# Side-chain replacements in a nanobody designed against UreE

Target, urease accessory protein UreE: MLIEKIIDLTEINDNSSSRKKDTVFLEWYELAKKVLRKTSQYGLDVGIKLPLDSRHLRDGDIIFVSDDLILTVSVNLCKCLSIIWNNPFELAKISYETGNRHAPLFISQNNERELLIPYDPIIFDLFKKQFCHVTEVESRLTRPLSSNIAAHSH

Starting nanobody (VHH): EVQLVESGGGLVEAGGSLRLSCVASGLTSLIYAMAWFRQVPGQEREFVSHINWDDGSTYYADSVKGRFTISRDNAKNAMYLQMNELKPDDTAVYYCAATIVGRPGYTRPAYYDFWGQGTQVTVSS

The two are predicted to dock like this:
Amino acid sequence: MLIEKIIDLTEINDNSSSRKKDTVFLEWYELAKKVLRKTSQYGLDVGIKLPLDSRHLRDGDIIFVSDDLILTVSVNLCKCLSIIWNNPFELAKISYETGNRHAPLFISQNNERELLIPYDPIIFDLFKKQFCHVTEVESRLTRPLSSNIAAHSH
Amino acid sequence: EVQLVESGGGLVEAGGSLRLSCVASGLTSLIYAMAWFRQVPGQEREFVSHINWDDGSTYYADSVKGRFTISRDNAKNAMYLQMNELKPDDTAVYYCAATIVGRPGYTRPAYYDFWGQGTQVTVSS
């Protein structure tokens, strides 16, 4: 099936509760892509071709709706660095050091004081020396603080 | 959009019972699953129970198995939590949560897209 737009929730007719609910799984670095080919959880061959002026895909986006099917996007869990900050100066230092290393930075869905970076053993070792609350976690990288995701993936 | 409103919280003596309700409104046909979480001040939200909206399957945290029962009424777009044999350790703000996405990790708060405002449950000894 071909997907050419992201469905706005206002477009959805709430006339059926019997729709099958299927999912396309993406890596965090695929969210910025306009062209993707995926197999859904239930085996659908899904081609995504978004207009160049479309916004990026997001975790939880609906990409297809019919009377019989809803197809959504889910971002996979991945290994991350978790950095907990306690004050604005610490937040600024983490953001600066992450940007200086050209690493993508995310806000956690679970904790407003938690920043996430895709796992990198060099950054992990360096940040453990500079910041108090740096741990390894599994998480979904869904809320980017920067636009770097697309810029670093070409 | 899905809006969630909890009710049924209150003060109860240890060993007593309460029934929490969560009414969903808006695009309720999108709901894949719903859950109850609870939170004590200074702690992270703790998973309590989960119900899959399609097949009705249920899951419980070990701390509440045998005492709590989750159920649903699809006609009313409502989820319920029957809490029996309540203990002081069950004191918390209880939150209703929902997701439109089928994926693993249903015990994690990040799995859920929509949240209610919470209802206080207090169990006295």

The site lay across several UreE strands and neighbouring loops. Binder L27 and L30 (CDR1) and I100 (CDR3) covered a hydrophobic patch formed by target L9, I12, I62 and I70. Binder D54 (CDR2) paired with target K21, while CDR3 residues 101–104 ran past target T23, D59, G60, S74 and R140. Numbering is sequential along each chain and follows no antibody scheme.

All structures were computed, and all outcomes rest on predicted interface scores rather than measured affinities. Each variant was made from, and compared with, the running best.

## 1. T28P+R103S

T28P+R103S came out far behind the starting design in the prediction, with no reliable pose. Binder T28 had only grazed target D14, whereas binder R103 had formed a salt bridge with target D59 and a hydrogen bond to S74. Losing the arginine seems the likelier cause, although neither replacement was tested alone.

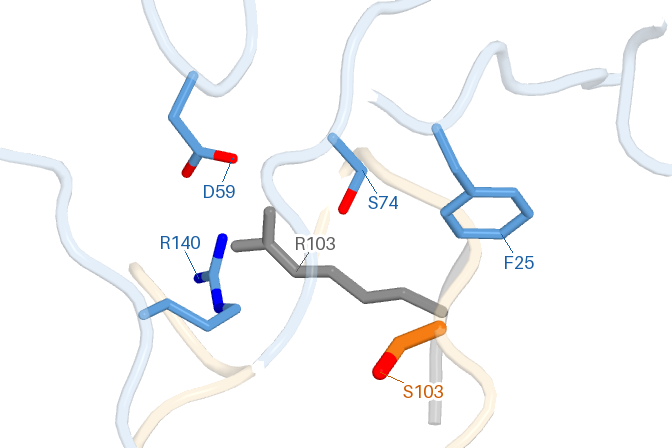
R103S near target F25, D59, S74 and R140, with the old side chain gray, the new one orange and target residues blue. These views use one predicted model apiece and draw its polar contacts as dashes; only those that persist from model to model count as bonds in the text.

## 2. I100E+P104E

With I100E+P104E, the modelled interaction became much weaker, and the binder could not be placed with confidence. Its I100 had rested against target I62, and its P104 backbone had hydrogen-bonded to target R140. A carboxylate beside the hydrophobic patch may have been costly, as may the loss of proline's rigidity.

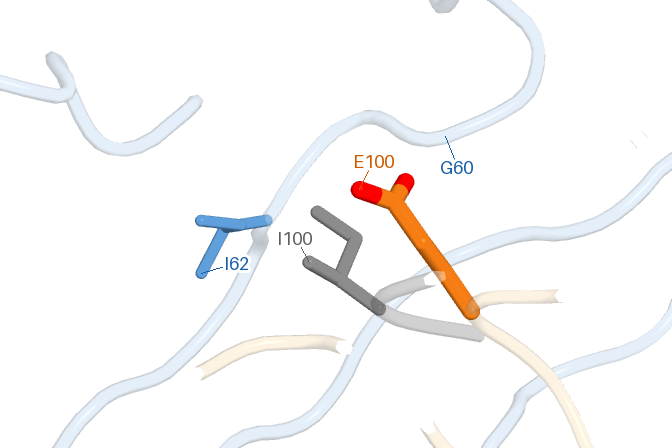
I100E beside target G60 and I62.

## 3. T28N+D54V+I100T+G102S

T28N+D54V+I100T+G102S was far inferior by the score and gave no dependable pose. It removed the acid paired with target K21, shortened the side chain against target I62, and added one where the binder backbone met target T23. Any of these, or the change at peripheral binder position 28, could have contributed.

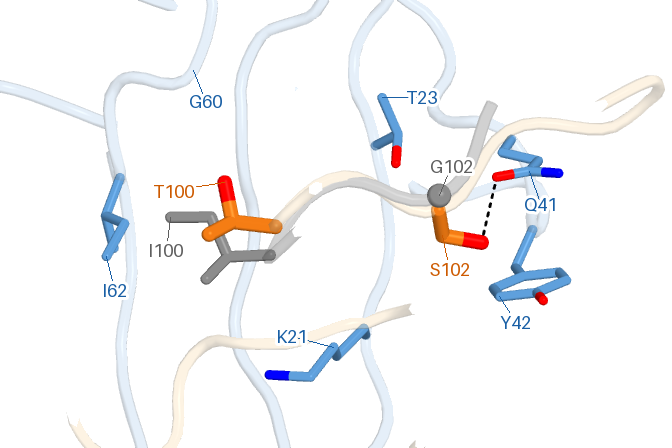
G102S and I100T near target K21, T23, G60 and I62.

## 4. L30E+A110Q

The prediction put L30E+A110Q far behind, leaving its placement uncertain. Binder L30 had nestled among target I12, I62 and I70, and binder A110 had touched target Q109. Burying a charge among isoleucines is unfavorable, which makes L30E the more plausible culprit.

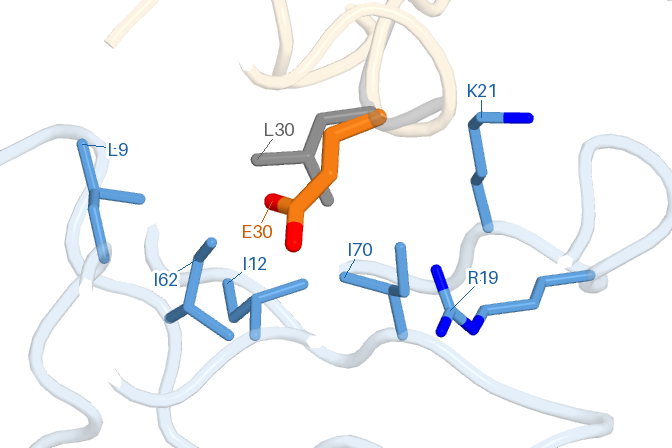
L30E, laid onto the earlier design's pose, near target I12, I62 and I70.

## 5. V101N

V101N alone made the modelled interaction much weaker, and no convincing pose emerged. The valine had lain against target G60 and S74. Asparagine is similar in size, so the likely problem was a polar amide in a spot suited to nonpolar packing.

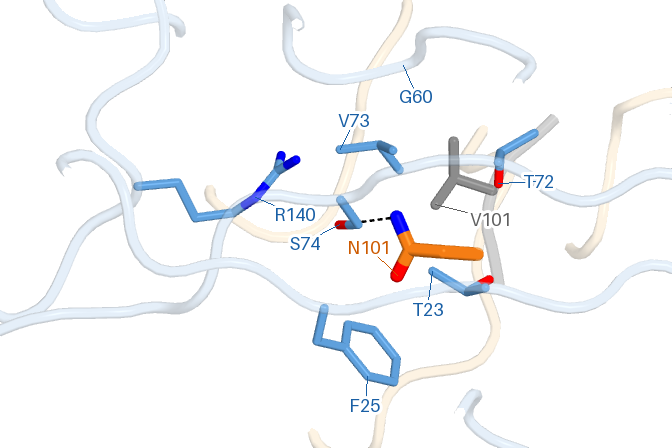
V101N near target G60, T72 and S74.

## 6. G102Y

G102Y proved far inferior by the score, so the starting design remained the running best. The glycine backbone had hydrogen-bonded to target T23, while the tyrosine variant had no trustworthy pose. An aromatic ring probably fitted poorly so close to the target strand.

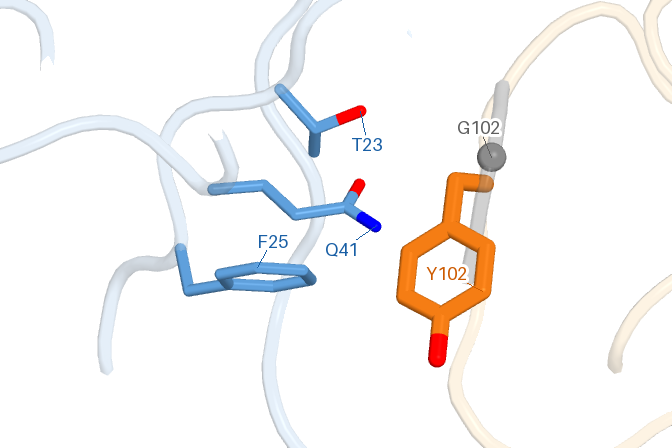
G102Y beside target T23, F25 and Q41.

## 7. G102P+G105E

G102P+G105E came out ahead in the prediction and became the running best. The pose shifted: binder P102 packed against target K21 and T23, and its backbone hydrogen bond now went to S74. Binder P104 reached target F25, binder R108 formed a salt bridge with target E138, and the binder A110 backbone bonded to target R140, although CDR1 lost some contacts. Binder position 105 had no steady contact before or after, suggesting, without proving, that the compact proline drove the change.

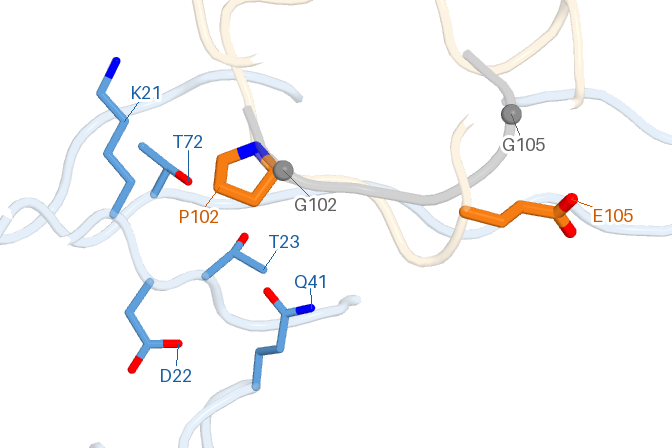
G102P and G105E, with target K21, T23 and T72.

## 8. V101P

V101P strengthened the modelled interaction and was carried forward. Proline kept the contact with target G60 but lost that with T72, while binder D54 packed against target K21 and recovered its salt bridge. Unlike asparagine, proline kept this position nonpolar, and consecutive prolines may have held CDR3 in a suitable shape.

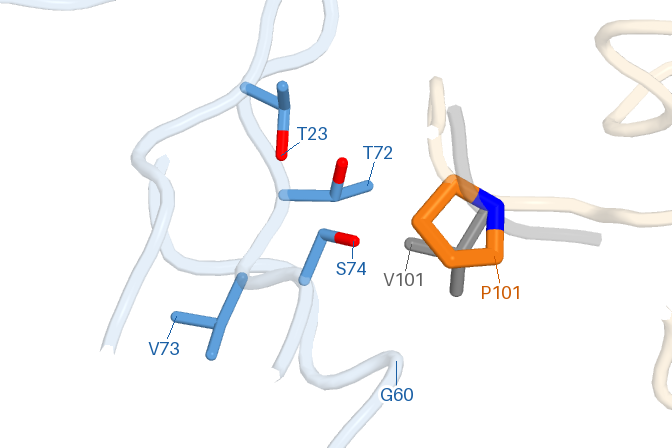
V101P near target G60, T72 and S74.

## 9. P104Q+Y111D

P104Q+Y111D was superior by the score, and both replacements were kept. Binder Q104 preserved the packing against target F25 and added packing and a hydrogen bond with N76. Binder D111 exchanged tyrosine's contacts with target N76, L77 and R140 for a salt bridge to R140, which binder D113 ceased to make. Either new polar pairing could explain the gain.

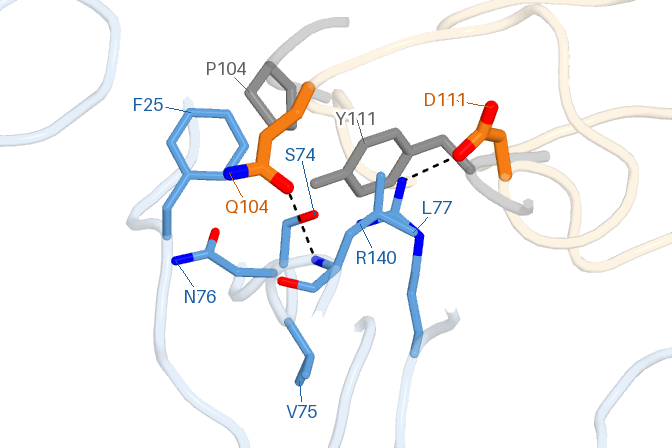
P104Q and Y111D near target F25, N76, L77 and R140.

## 10. R108Y

R108Y came out about level in the prediction and was not adopted. Tyrosine still lay against target L77 but could not keep the salt bridge to E138. New hydrogen bonds from the binder backbone at 109 and 110 to target N110 may have offset that loss.

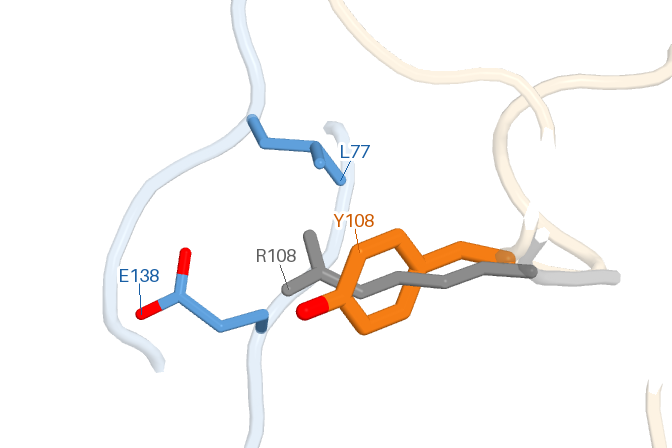
R108Y beside target L77 and E138.

## 11. P101V+R108Y+A110S+D111Y

The modelled interaction got much weaker with P101V+R108Y+A110S+D111Y. Binder S110 hydrogen-bonded to target N110, but binder Y108 had no steady partner, and binder Y111 merely packed against target R140 where aspartate had formed a salt bridge. Binder V101 touched target G60 but not S74. Undoing the earlier replacements at 101 and 111 plausibly accounted for much of the decline.

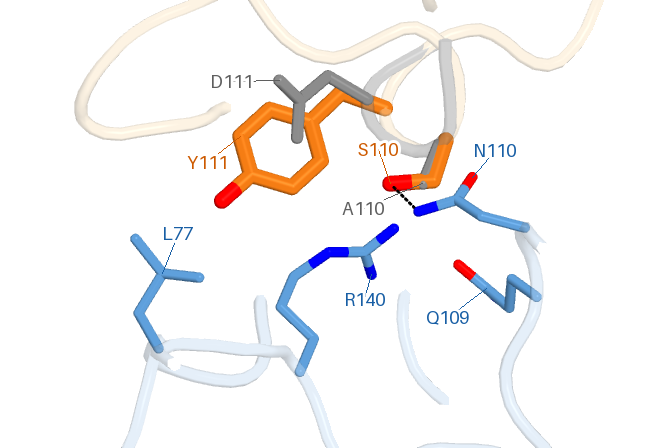
A110S and D111Y near target Q109, N110 and R140, with the old binder laid onto the new pose.

## 12. P102R+Y112A

P102R+Y112A fell far behind in the prediction. Binder R102 kept the backbone bond to target S74 and added hydrogen bonds to Q41 and Y42, while binder position 112 made little contact in either form. These contacts do not explain the drop, which may reflect lost support for the loop's shape from proline or tyrosine.

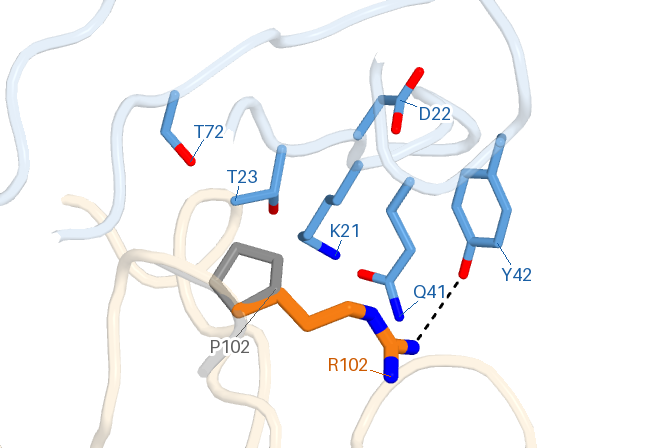
P102R near target T23, Q41 and Y42.

## 13. Y32N+R108Y+A110S+D113H

By the score, Y32N+R108Y+A110S+D113H was superior, and it replaced variant 9 as the running best. Binder D113 had sat near the like-charged target D59, whereas histidine packed against that residue and hydrogen-bonded to it. Binder Y108 bonded to target E138, and binder S110 to target S139 and the R140 backbone. Framework residues E44 and R45 reached target N110, while binder N32 kept little of tyrosine's contact with target K21.

Relief of charge repulsion is an attractive explanation, but D113H was not isolated. R108Y had been neutral alone and, with A110S, part of variant 11, so their value may depend on context.

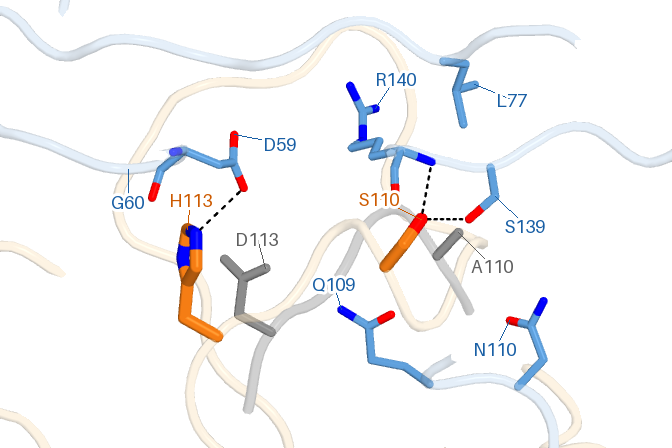
A110S and D113H near target D59, S139 and R140.

## 14. L30M+Q104I

L30M+Q104I weakened the modelled interaction. Binder M30 still touched target I12, I62 and I70, and binder I104 still touched target F25. The unchanged contacts neither explain the result nor single out a replacement.

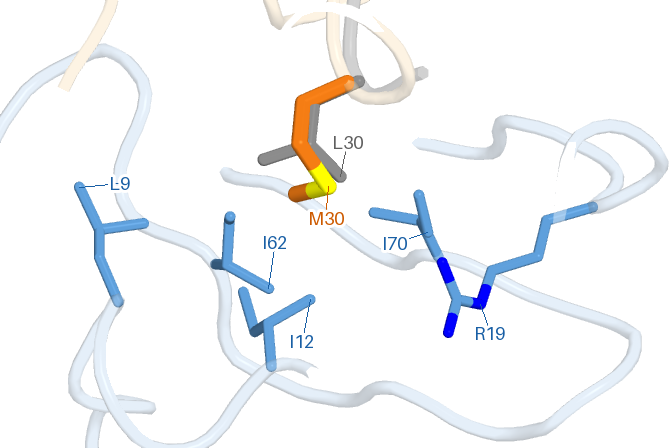
L30M near target I12, I62 and I70.

## 15. L30K

L30K came out behind in the prediction. Lysine gave up target I12, I62 and I70 and touched only L9, while binder residues 27–29 lost packing or backbone hydrogen bonds with target D14. The charged side chain probably avoided the hydrophobic patch and disturbed the rest of CDR1.

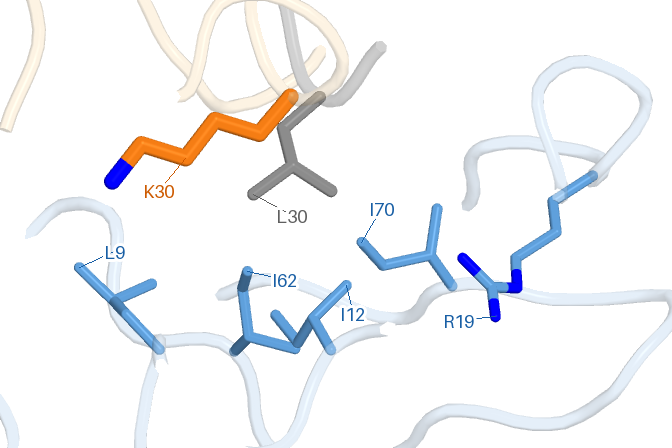
L30K near target L9, I12, I62 and I70.

## 16. L27D+L30F+E105K+P109I

L27D+L30F+E105K+P109I was inferior by the score. Binder F30 kept leucine's partners and added target L9, and binder K105 and I109 retained their predecessors' contacts. However, binder D27 no longer touched target D14, and binder T28 and S29 lost their hydrogen bonds to it. Repulsion between the aspartates, or phenylalanine's bulk, may have displaced CDR1.

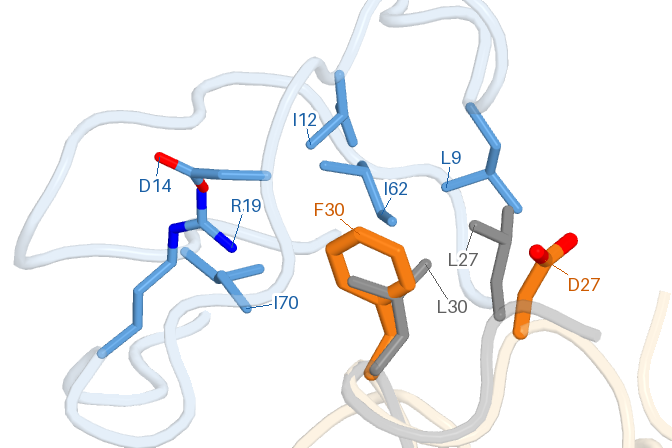
L30F and L27D near target L9, I12, D14 and I62.

## The final design and what the target wants

Variant 13 was the overall best, far ahead of the start in the prediction and with a confidently modelled interface. It carried Y32N+V101P+G102P+P104Q+G105E+R108Y+A110S+Y111D+D113H.

Final sequence: EVQLVESGGGLVEAGGSLRLSCVASGLTSLINAMAWFRQVPGQEREFVSHINWDDGSTYYADSVKGRFTISRDNAKNAMYLQMNELKPDDTAVYYCAATIPPRQEYTYPSDYHFWGQGTQVTVSS

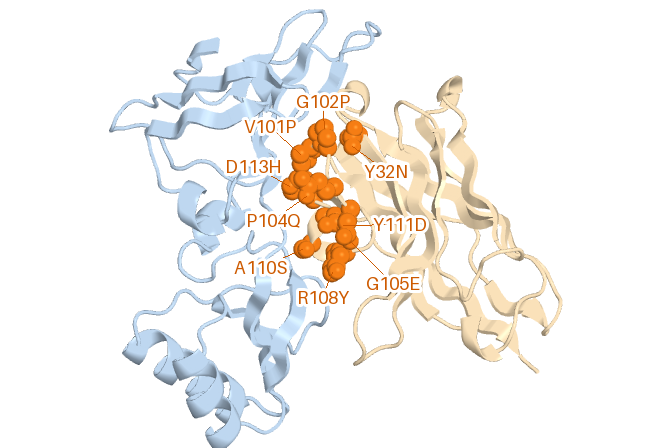
The final complex, with the target pale blue, the binder pale orange and side chains that differ from the start as orange spheres.

The predictions favor an interface centred on CDR3, with prolines at binder 101 and 102 against target G60, T23 and S74, and binder R103 paired with target D59. They also favor polar partners further along the loop, though these succeeded only in combinations: binder Q104 against target F25, an acid at 111 for target R140, hydroxyls at 108 and 110 for target E138 and S139, and histidine rather than an acid at 113 beside target D59.

Outside CDR3, the favored designs keep leucine at binder 30 on the isoleucine patch, the CDR1 hydrogen bonds to target D14, and an acid at binder 54 for target K21. The predictions argue against charge at binder 30, asparagine at 101 and large side chains at 102, and, less directly, against polar residues at 100 or an acid at 27. Extra contacts alone were no guarantee of a stronger predicted interaction.